# A nanobody against Hymenobacter acyl carrier protein

Target, acyl carrier protein from Hymenobacter: MLATPSLPSGDLTRHVKHLIRRRKGVPLNRLRPTADLQAELGFDTLDLVDIILELEQHYRLTIPDEVPLRTINDFVQFLSRQQSNGSSARAA

Starting nanobody, numbered sequentially: QVQLAESGGGLVQAGGSLRLSCAASGRTFSIKAMGWFRQAPGKERDFVAGIKVPSRRTYYADSVKGRFTITRDNYKNTLYLQMDSLKPEDTAVYYCKGHVLDLDTGTYYDVWGQGTLVTVSS

Co-folded model of the target and the binder:
Amino acid sequence: MLATPSLPSGDLTRHVKHLIRRRKGVPLNRLRPTADLQAELGFDTLDLVDIILELEQHYRLTIPDEVPLRTINDFVQFLSRQQSNGSSARAA
Amino acid sequence: QVQLAESGGGLVQAGGSLRLSCAASGRTFSIKAMGWFRQAPGKERDFVAGIKVPSRRTYYADSVKGRFTITRDNYKNTLYLQMDSLKPEDTAVYYCKGHVLDLDTGTYYDVWGQGTLVTVSS
Repeated sequence: MLATPSLPSGDLTRHVKHLIRRRKGVPLNRLRPTADLQAELGFDTLDLVDIILELEQHYRLTIPDEVPLRTINDFVQFLSRQQSNGSSARAA
Repeated sequence: QVQLAESGGGLVQAGGSLRLSCAASGRTFSIKAMGWFRQAPGKERDFVAGIKVPSRRTYYADSVKGRFTITRDNYKNTLYLQMDSLKPEDTAVYYCKGHVLDLDTGTYYDVWGQGTLVTVSS
């Protein structure tokens, strides 16, 4: 009866920005969705792993290691595709 | 605040082994990820190995796969790096890094150890 609604890309972008601010302390005005997290914001490999972990827990999904995640938009695109598969939560 | 203390560095001949330790101490914290980085003279600090907490999924730089093993003792809050088949190019200062949740404030922060020197001689 109830369908799982898709979140607008703007809401996903806002969530990822706030997560990064909370976990890494980067001010929101530096978190352009197209900014390269490593080259422009100084993320190292452990920083990326930590953000991936948090998103997997929150959205109840698995992000495969081969998914390229250079920018906030990359995270948003992945999350958006998971919602198109009928749920932002992990499938049973 | 959490403090990280590395130990176990030293001089070893090529082909030898060392085990590094990184002990976390402090109050009211939860470690979310930990890893090892290294910095050789004149080079930038490079990722060596990392471990997610609590899933224990590990990640290794290609240059150390099959030779190094990262593990963590959750009871002791201690991260280990077992380094086998050491090569002269493994010579570096090895740093422990943690991504930590402060349970009192709900805020996250990074913490680094001060480093431990590993020298691998020919």

Every structure and binding effect described here is computed, not measured.

## The loops facing target Leu46 and Val49

With p.Gly35Ser and p.Tyr59Lys, the nanobody's predicted grip loosens greatly. Originally, binder Gly35 grazes target Leu46, and Tyr59 rests against target Val49. Lysine may be a poor partner for that hydrophobic side chain, but the variant cannot be placed reliably, so the cause is uncertain.

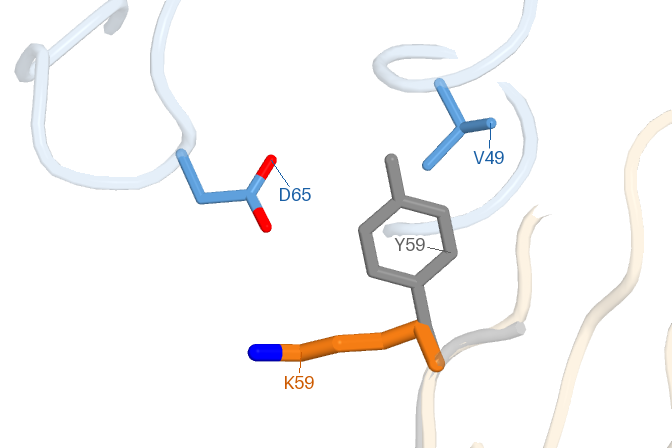
Close-up of p.Tyr59Lys overlaid on the starting pose near target Val49 and Asp65, with old side chains gray, new ones orange and target residues blue. Only one of the repeated predictions is pictured each time, with dashes for its possible hydrogen bonds; the description keeps to bonds found in a majority of the models.

Applied to the starting design, p.Met34Val and p.His99Trp strongly disfavor predicted binding. Binder Met34 only brushes target Leu46, whereas His99 hydrogen-bonds to target Asp50. Tryptophan might be too bulky there, though no dependable pose emerges to check this.

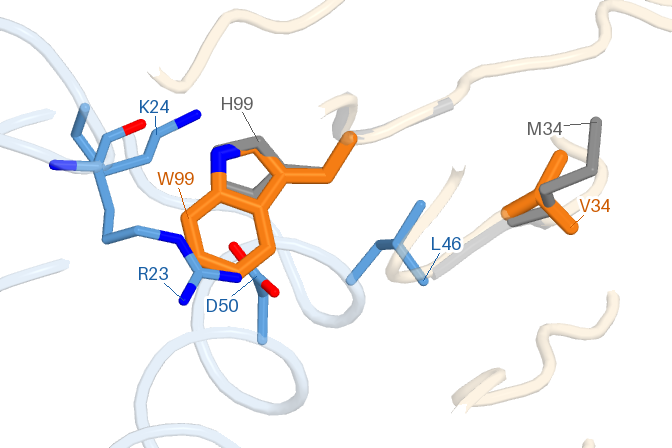
Close-up of p.His99Trp and p.Met34Val overlaid on the starting pose, with target Arg23, Lys24, Leu46 and Asp50.

What p.Ala33Leu and p.Tyr108Thr do is leave predicted binding about as it was. Leucine expands a faint contact with target Leu46 to cover Leu46, Val49, Asp50 and Leu53, while threonine gives up most of tyrosine's contact with target Arg22 and Arg23. Gain and loss may cancel, and the starting design remains the current lead.

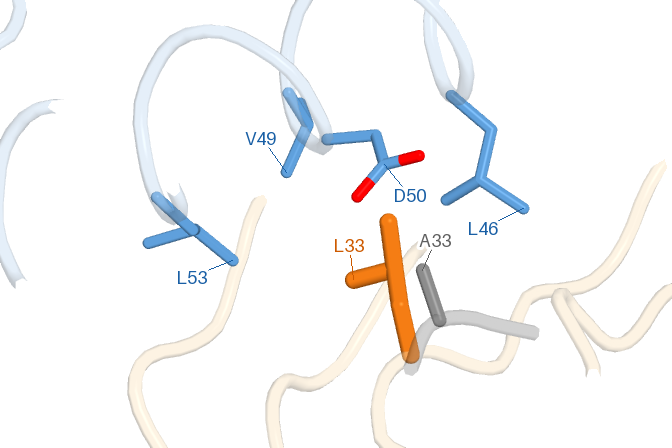
Close-up of p.Ala33Leu with target Leu46, Val49, Asp50 and Leu53.

The modelled grip of the p.Lys32Ser and p.Thr107Asn variant tightens, making it the current lead. Serine removes a positive charge near target Arg23 and lies close to target Asp50, which may ease repulsion. Binder position 107 has no lasting contact either way, but the neighboring Gly106 backbone gains a hydrogen bond to target Arg22.

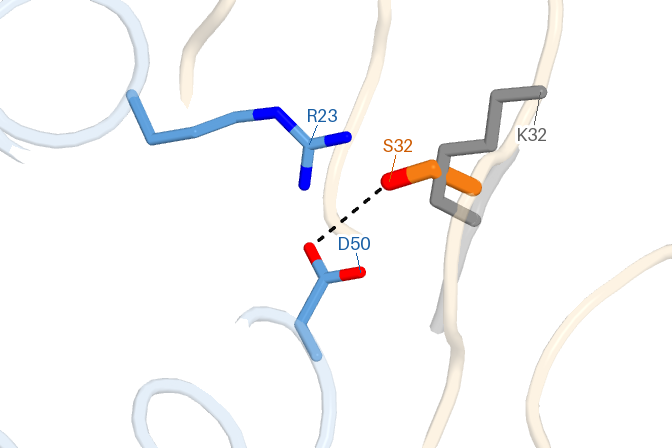
Close-up of p.Lys32Ser with target Arg23 and Asp50.

On the current lead, p.Tyr59Leu and p.Lys97Arg are predicted to disfavor binding heavily. Binder Tyr59 lies against target Val49 and Asp65, while Lys97 touches target Leu46 and forms salt bridges with Asp44 and Asp47. Arginine keeps the charge but changes its shape. Without a trustworthy pose, neither mutation can be singled out.

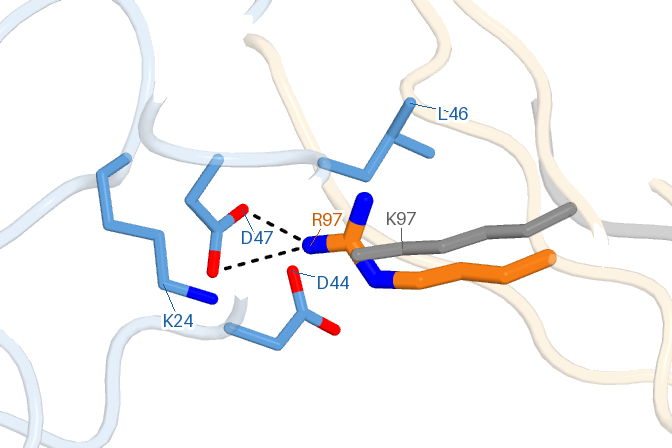
Close-up of p.Lys97Arg with target Lys24, Asp44, Leu46 and Asp47.

The effect of p.Gly50Thr and p.Thr58Ile is to reduce predicted binding. Binder Gly50 skims target Leu46, threonine instead meets target Val49, and position 58 stays uninvolved. Binder His99 loses its contacts with target Leu46 and Asp47, including a hydrogen bond, suggesting that added bulk shifts the fit.

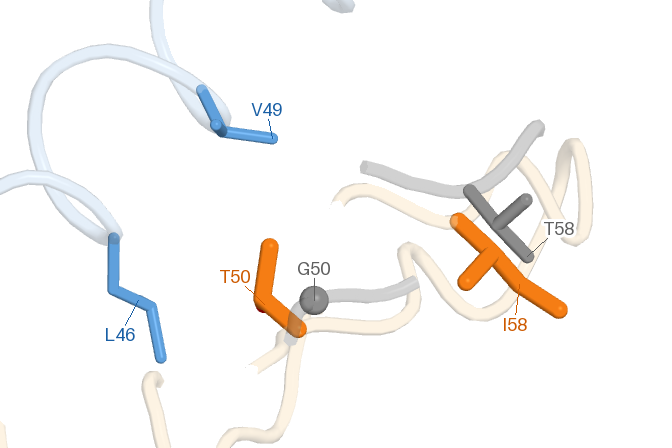
Close-up of p.Gly50Thr and p.Thr58Ile with target Leu46 and Val49.

## CDR3 and the target's charged residues

With p.Thr28Asn and p.Gly106His, the computed grip tightens, and this design becomes the current lead. Binder position 28 makes no sustained contact, and position 106 keeps its backbone hydrogen bond to target Arg22. Binder Ala33 now settles against target Leu46, but the mutated residues' own contacts do not explain the gain.

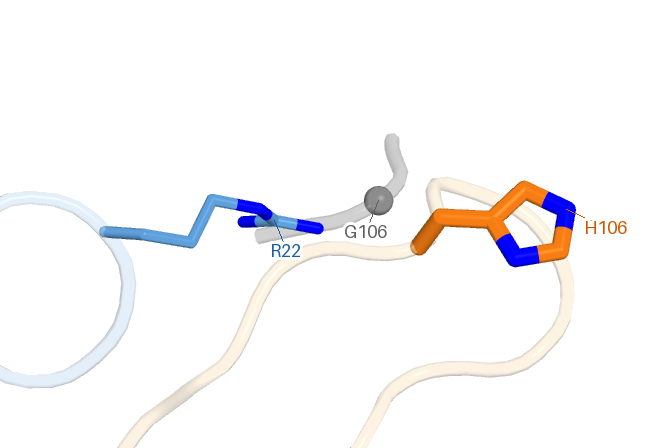
Close-up of p.Gly106His with target Arg22.

Together, p.Ala33Asp and p.His106Gly disfavor predicted binding. Aspartate trades alanine's contact with target Leu46 for a place beside target Asp50, where the negative charges probably repel. Binder His99 also loses its hydrogen bond to Asp50, while the backbone bond from position 106 to target Arg22 survives.

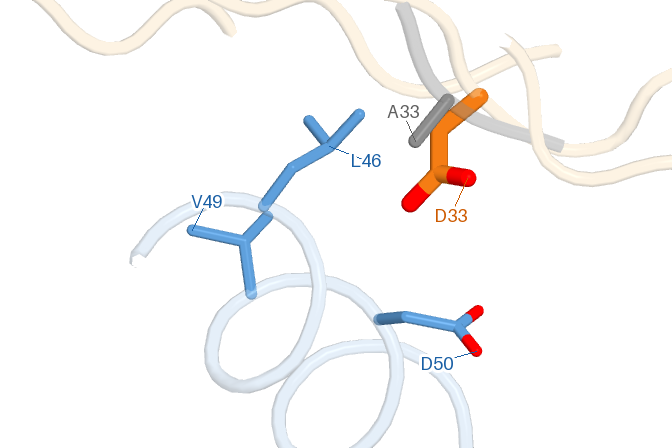
Close-up of p.Ala33Asp with target Leu46, Val49 and Asp50.

Combining p.His99Lys and p.His106Gly leaves predicted binding essentially unchanged, and neither is kept from this design. Lysine preserves histidine's contacts with target Leu46, Asp47 and Asp50, exchanging hydrogen bonds to both aspartates for a salt bridge with Asp47. Glycine again retains the bond to target Arg22. The exchange may be even, or the mutations may offset each other.

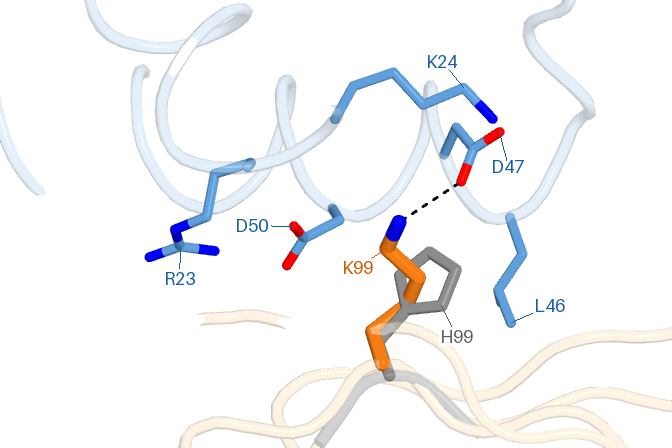
Close-up of p.His99Lys with target Arg23, Lys24, Leu46, Asp47 and Asp50.

The predicted grip of the p.Lys52Thr and p.Tyr108Asp variant loosens sharply. Threonine gives up lysine's salt bridge with target Asp50 and its contact with Leu53, and merely grazes Val49. Aspartate replaces tyrosine's packing against target Arg22 and Arg23 with salt bridges to both, and binder Pro54 reaches target Leu53. However, binder His106 loses its bond to Arg22, and Asp110 its bridge to target Lys24. New salt bridges need not repay what is lost around them.

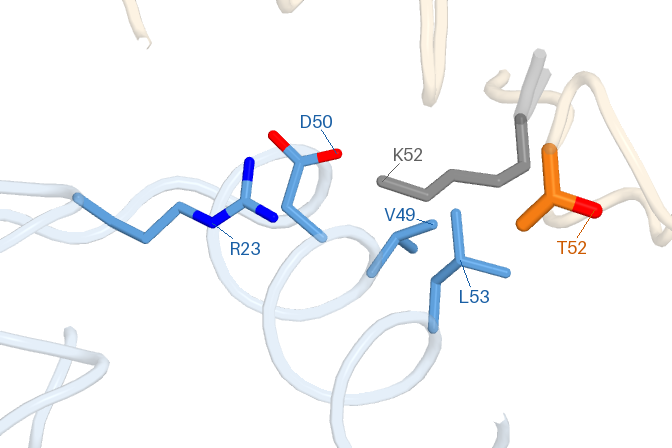
Close-up of p.Lys52Thr with target Arg23, Val49, Asp50 and Leu53.

Applied to the current lead, p.Gly35Phe and p.Tyr108Arg strongly disfavor modelled binding. Phenylalanine could crowd target Leu46, which glycine only brushes, and arginine could repel target Arg22 and Arg23, where tyrosine sits. Both ideas are conjecture because no reliable complex is predicted.

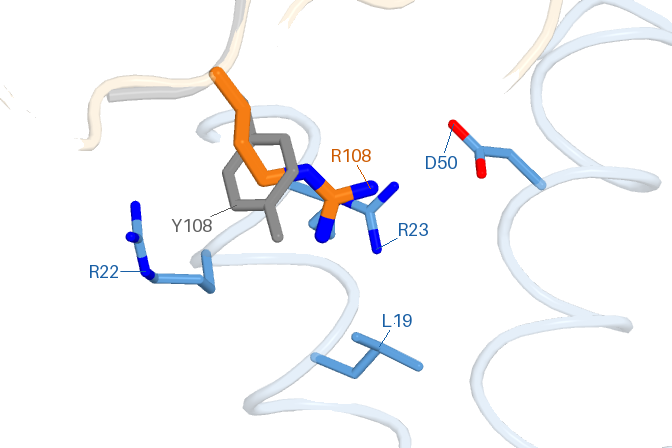
Close-up of p.Tyr108Arg overlaid on the current lead's pose, with target Leu19, Arg22, Arg23 and Asp50.

What p.Arg57Lys and p.Asp110Trp do is cut predicted binding substantially. Lysine touches target Leu53 and keeps arginine's salt bridge with Glu56, but loses the one with Asp65. Tryptophan gives up the bridge to target Lys24, lies across Leu46, Asp47 and Asp50, and hydrogen-bonds to Asp47. It seems to displace its neighbors: binder Ala33 and His99 leave Leu46, His99 engages target Arg23, and binder Ser32 loses a hydrogen bond to Asp50.

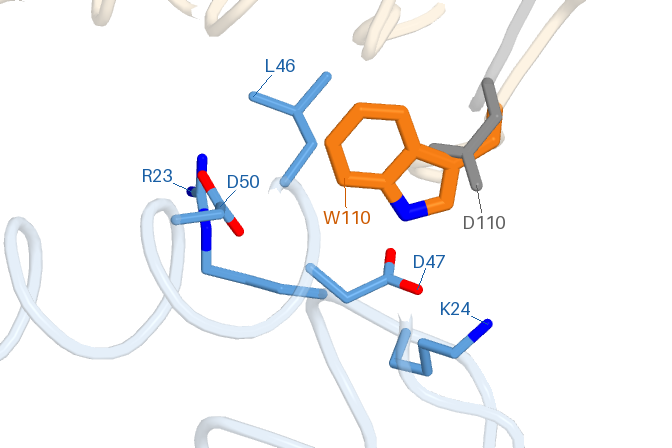
Close-up of p.Asp110Trp with target Arg23, Lys24, Leu46, Asp47 and Asp50.

## CDR2 and the helix bearing target Leu53

With p.Lys52His and p.His99Lys, the predicted grip tightens, and both are carried forward in the current lead. Lys52 bridges to target Asp50 but sits near the like-charged Arg23, whereas histidine rests against Val49 and Leu53 without that conflict. Binder Lys99 again swaps hydrogen bonds for a salt bridge with target Asp47. Since p.His99Lys appeared earlier in a neutral pair, His52 is a plausible contributor, though it is never tested alone.

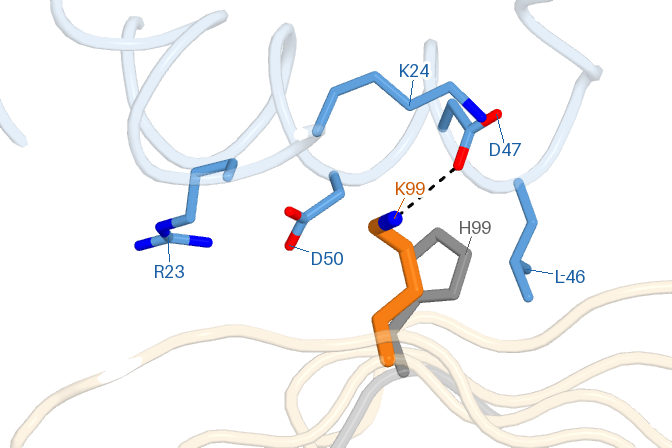
Close-up of p.His99Lys with target Arg23, Lys24, Leu46, Asp47 and Asp50.

Introducing p.Ala33Asp and p.His52Lys disfavors predicted binding. Aspartate keeps contact with target Leu46 and bridges to Arg23, but again sits beside Asp50. Lysine leaves target Val49 and bridges to Asp50 and Glu54, close to Arg23. Binder Ser32 loses its bond to Asp50, and Lys99 its packing against target Asp47. These losses and the like-charge pairs may outweigh the new bridges.

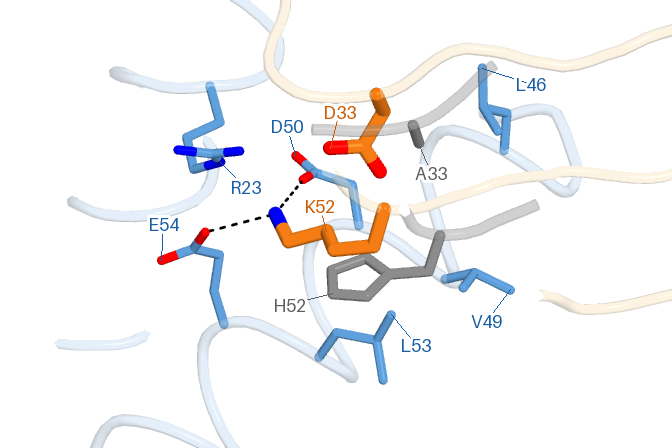
Close-up of p.His52Lys and p.Ala33Asp with target Arg23, Leu46, Val49, Asp50, Leu53 and Glu54.

The pair p.His52Lys and p.Leu103Ser reduces computed binding. Lysine again exchanges contact with target Val49 for bridges to Asp50 and Glu54, at the price of approaching Arg23. Binder position 103 has no persistent contact before or after, which strengthens the case for His52, although an indirect effect of serine remains possible.

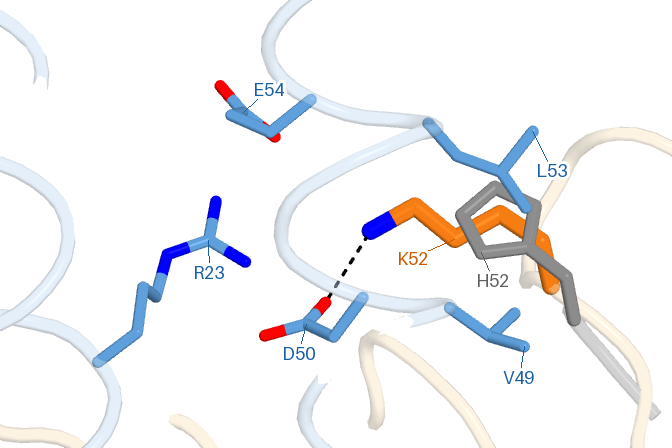
Close-up of p.His52Lys with target Arg23, Val49, Asp50, Leu53 and Glu54.

The modelled grip of the p.Arg57Lys and p.Tyr59Trp variant loosens. Tryptophan adds target Leu53 to tyrosine's contact with Val49. Lysine keeps the bridge to target Glu56 but loses Leu53 and, once more, Asp65. Arginine's broad charged tip probably spans the two acids better.

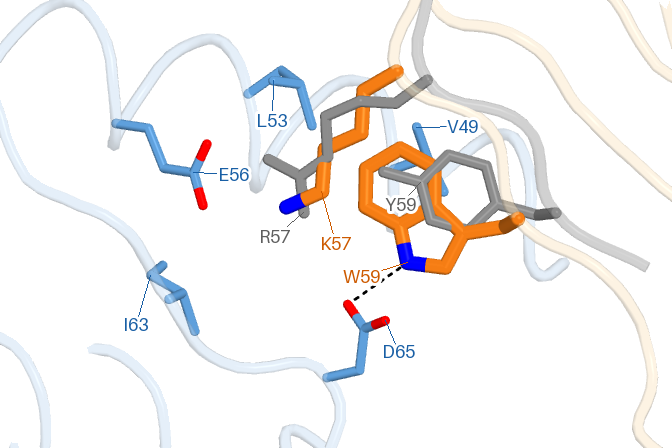
Close-up of p.Arg57Lys and p.Tyr59Trp with target Val49, Leu53, Glu56, Ile63 and Asp65.

On the current lead, p.Ser32Arg and p.Gly50Ile disfavor predicted binding. Arginine sacrifices serine's hydrogen bond to target Asp50 and brings positive charge near Arg23. Isoleucine reaches target Thr45, Leu46 and Val49, far more than glycine does, yet binder Tyr108 loses a hydrogen bond to Arg23. Repulsion, crowding or both could be responsible.

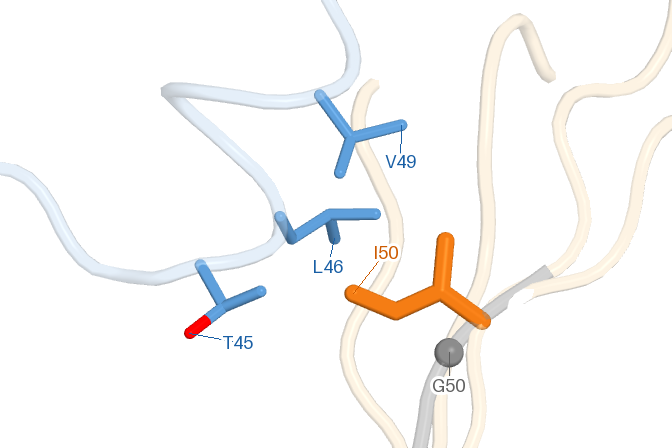
Close-up of p.Gly50Ile with target Thr45, Leu46 and Val49.

What p.Ala33Val and p.Gly50Pro do is lower predicted binding greatly. Valine adds target Asp50 to alanine's contact with Leu46, and proline meets Val49 instead of skimming Leu46. Binder Lys99 loses its hold on Leu46. Proline's rigid backbone may distort the binder here, though valine could contribute too.

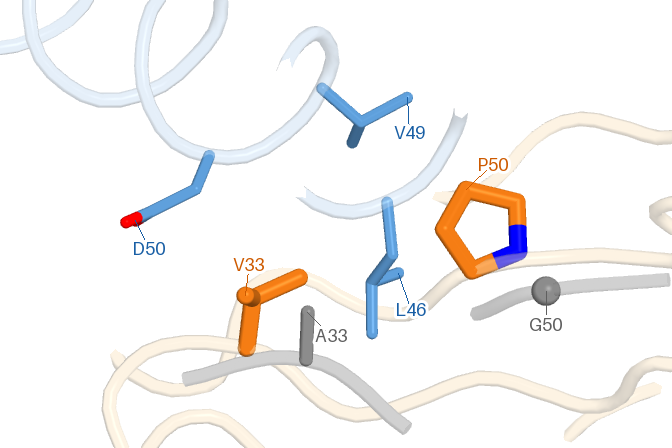
Close-up of p.Ala33Val and p.Gly50Pro with target Leu46, Val49 and Asp50.

## The whole interface

The best design carries p.Thr28Asn, p.Lys32Ser, p.Lys52His, p.His99Lys, p.Gly106His and p.Thr107Asn. It is predicted to bind far better than the start, with a confidently modelled interface.

Its sequence: QVQLAESGGGLVQAGGSLRLSCAASGRNFSISAMGWFRQAPGKERDFVAGIHVPSRRTYYADSVKGRFTITRDNYKNTLYLQMDSLKPEDTAVYYCKGKVLDLDTHNYYDVWGQGTLVTVSS

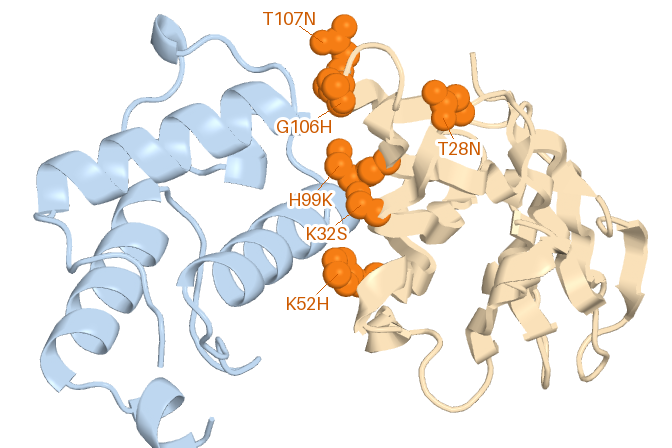
The final complex, with target pale blue, binder pale orange and side chains that differ from the start as orange spheres.

The predictions favor a binder that covers the target's hydrophobic residues and pairs with the acids around them. Binder Phe37 and Ala33 meet target Leu46, Phe47 meets Thr45, and Tyr59 meets Val49. His52 covers target Val49 and Leu53, apparently better than lysine does.

For the acids, the predictions favor binder Lys97 at target Asp44 and Asp47, lysine or histidine at binder position 99 beside Asp47 and Asp50, and Arg57 spanning target Glu56 and Asp65. A small polar Ser32 bonds to target Asp50, while Tyr108 lies against target Arg22 and Arg23.

The predictions argue against positive charge near target Arg23, aspartate at binder position 33, tryptophan at 110, and replacing binder Gly35 or Gly50. Because every mutation comes with a partner, these preferences remain inferences, but extra contacts repeatedly fail to improve predicted binding when existing ones are lost.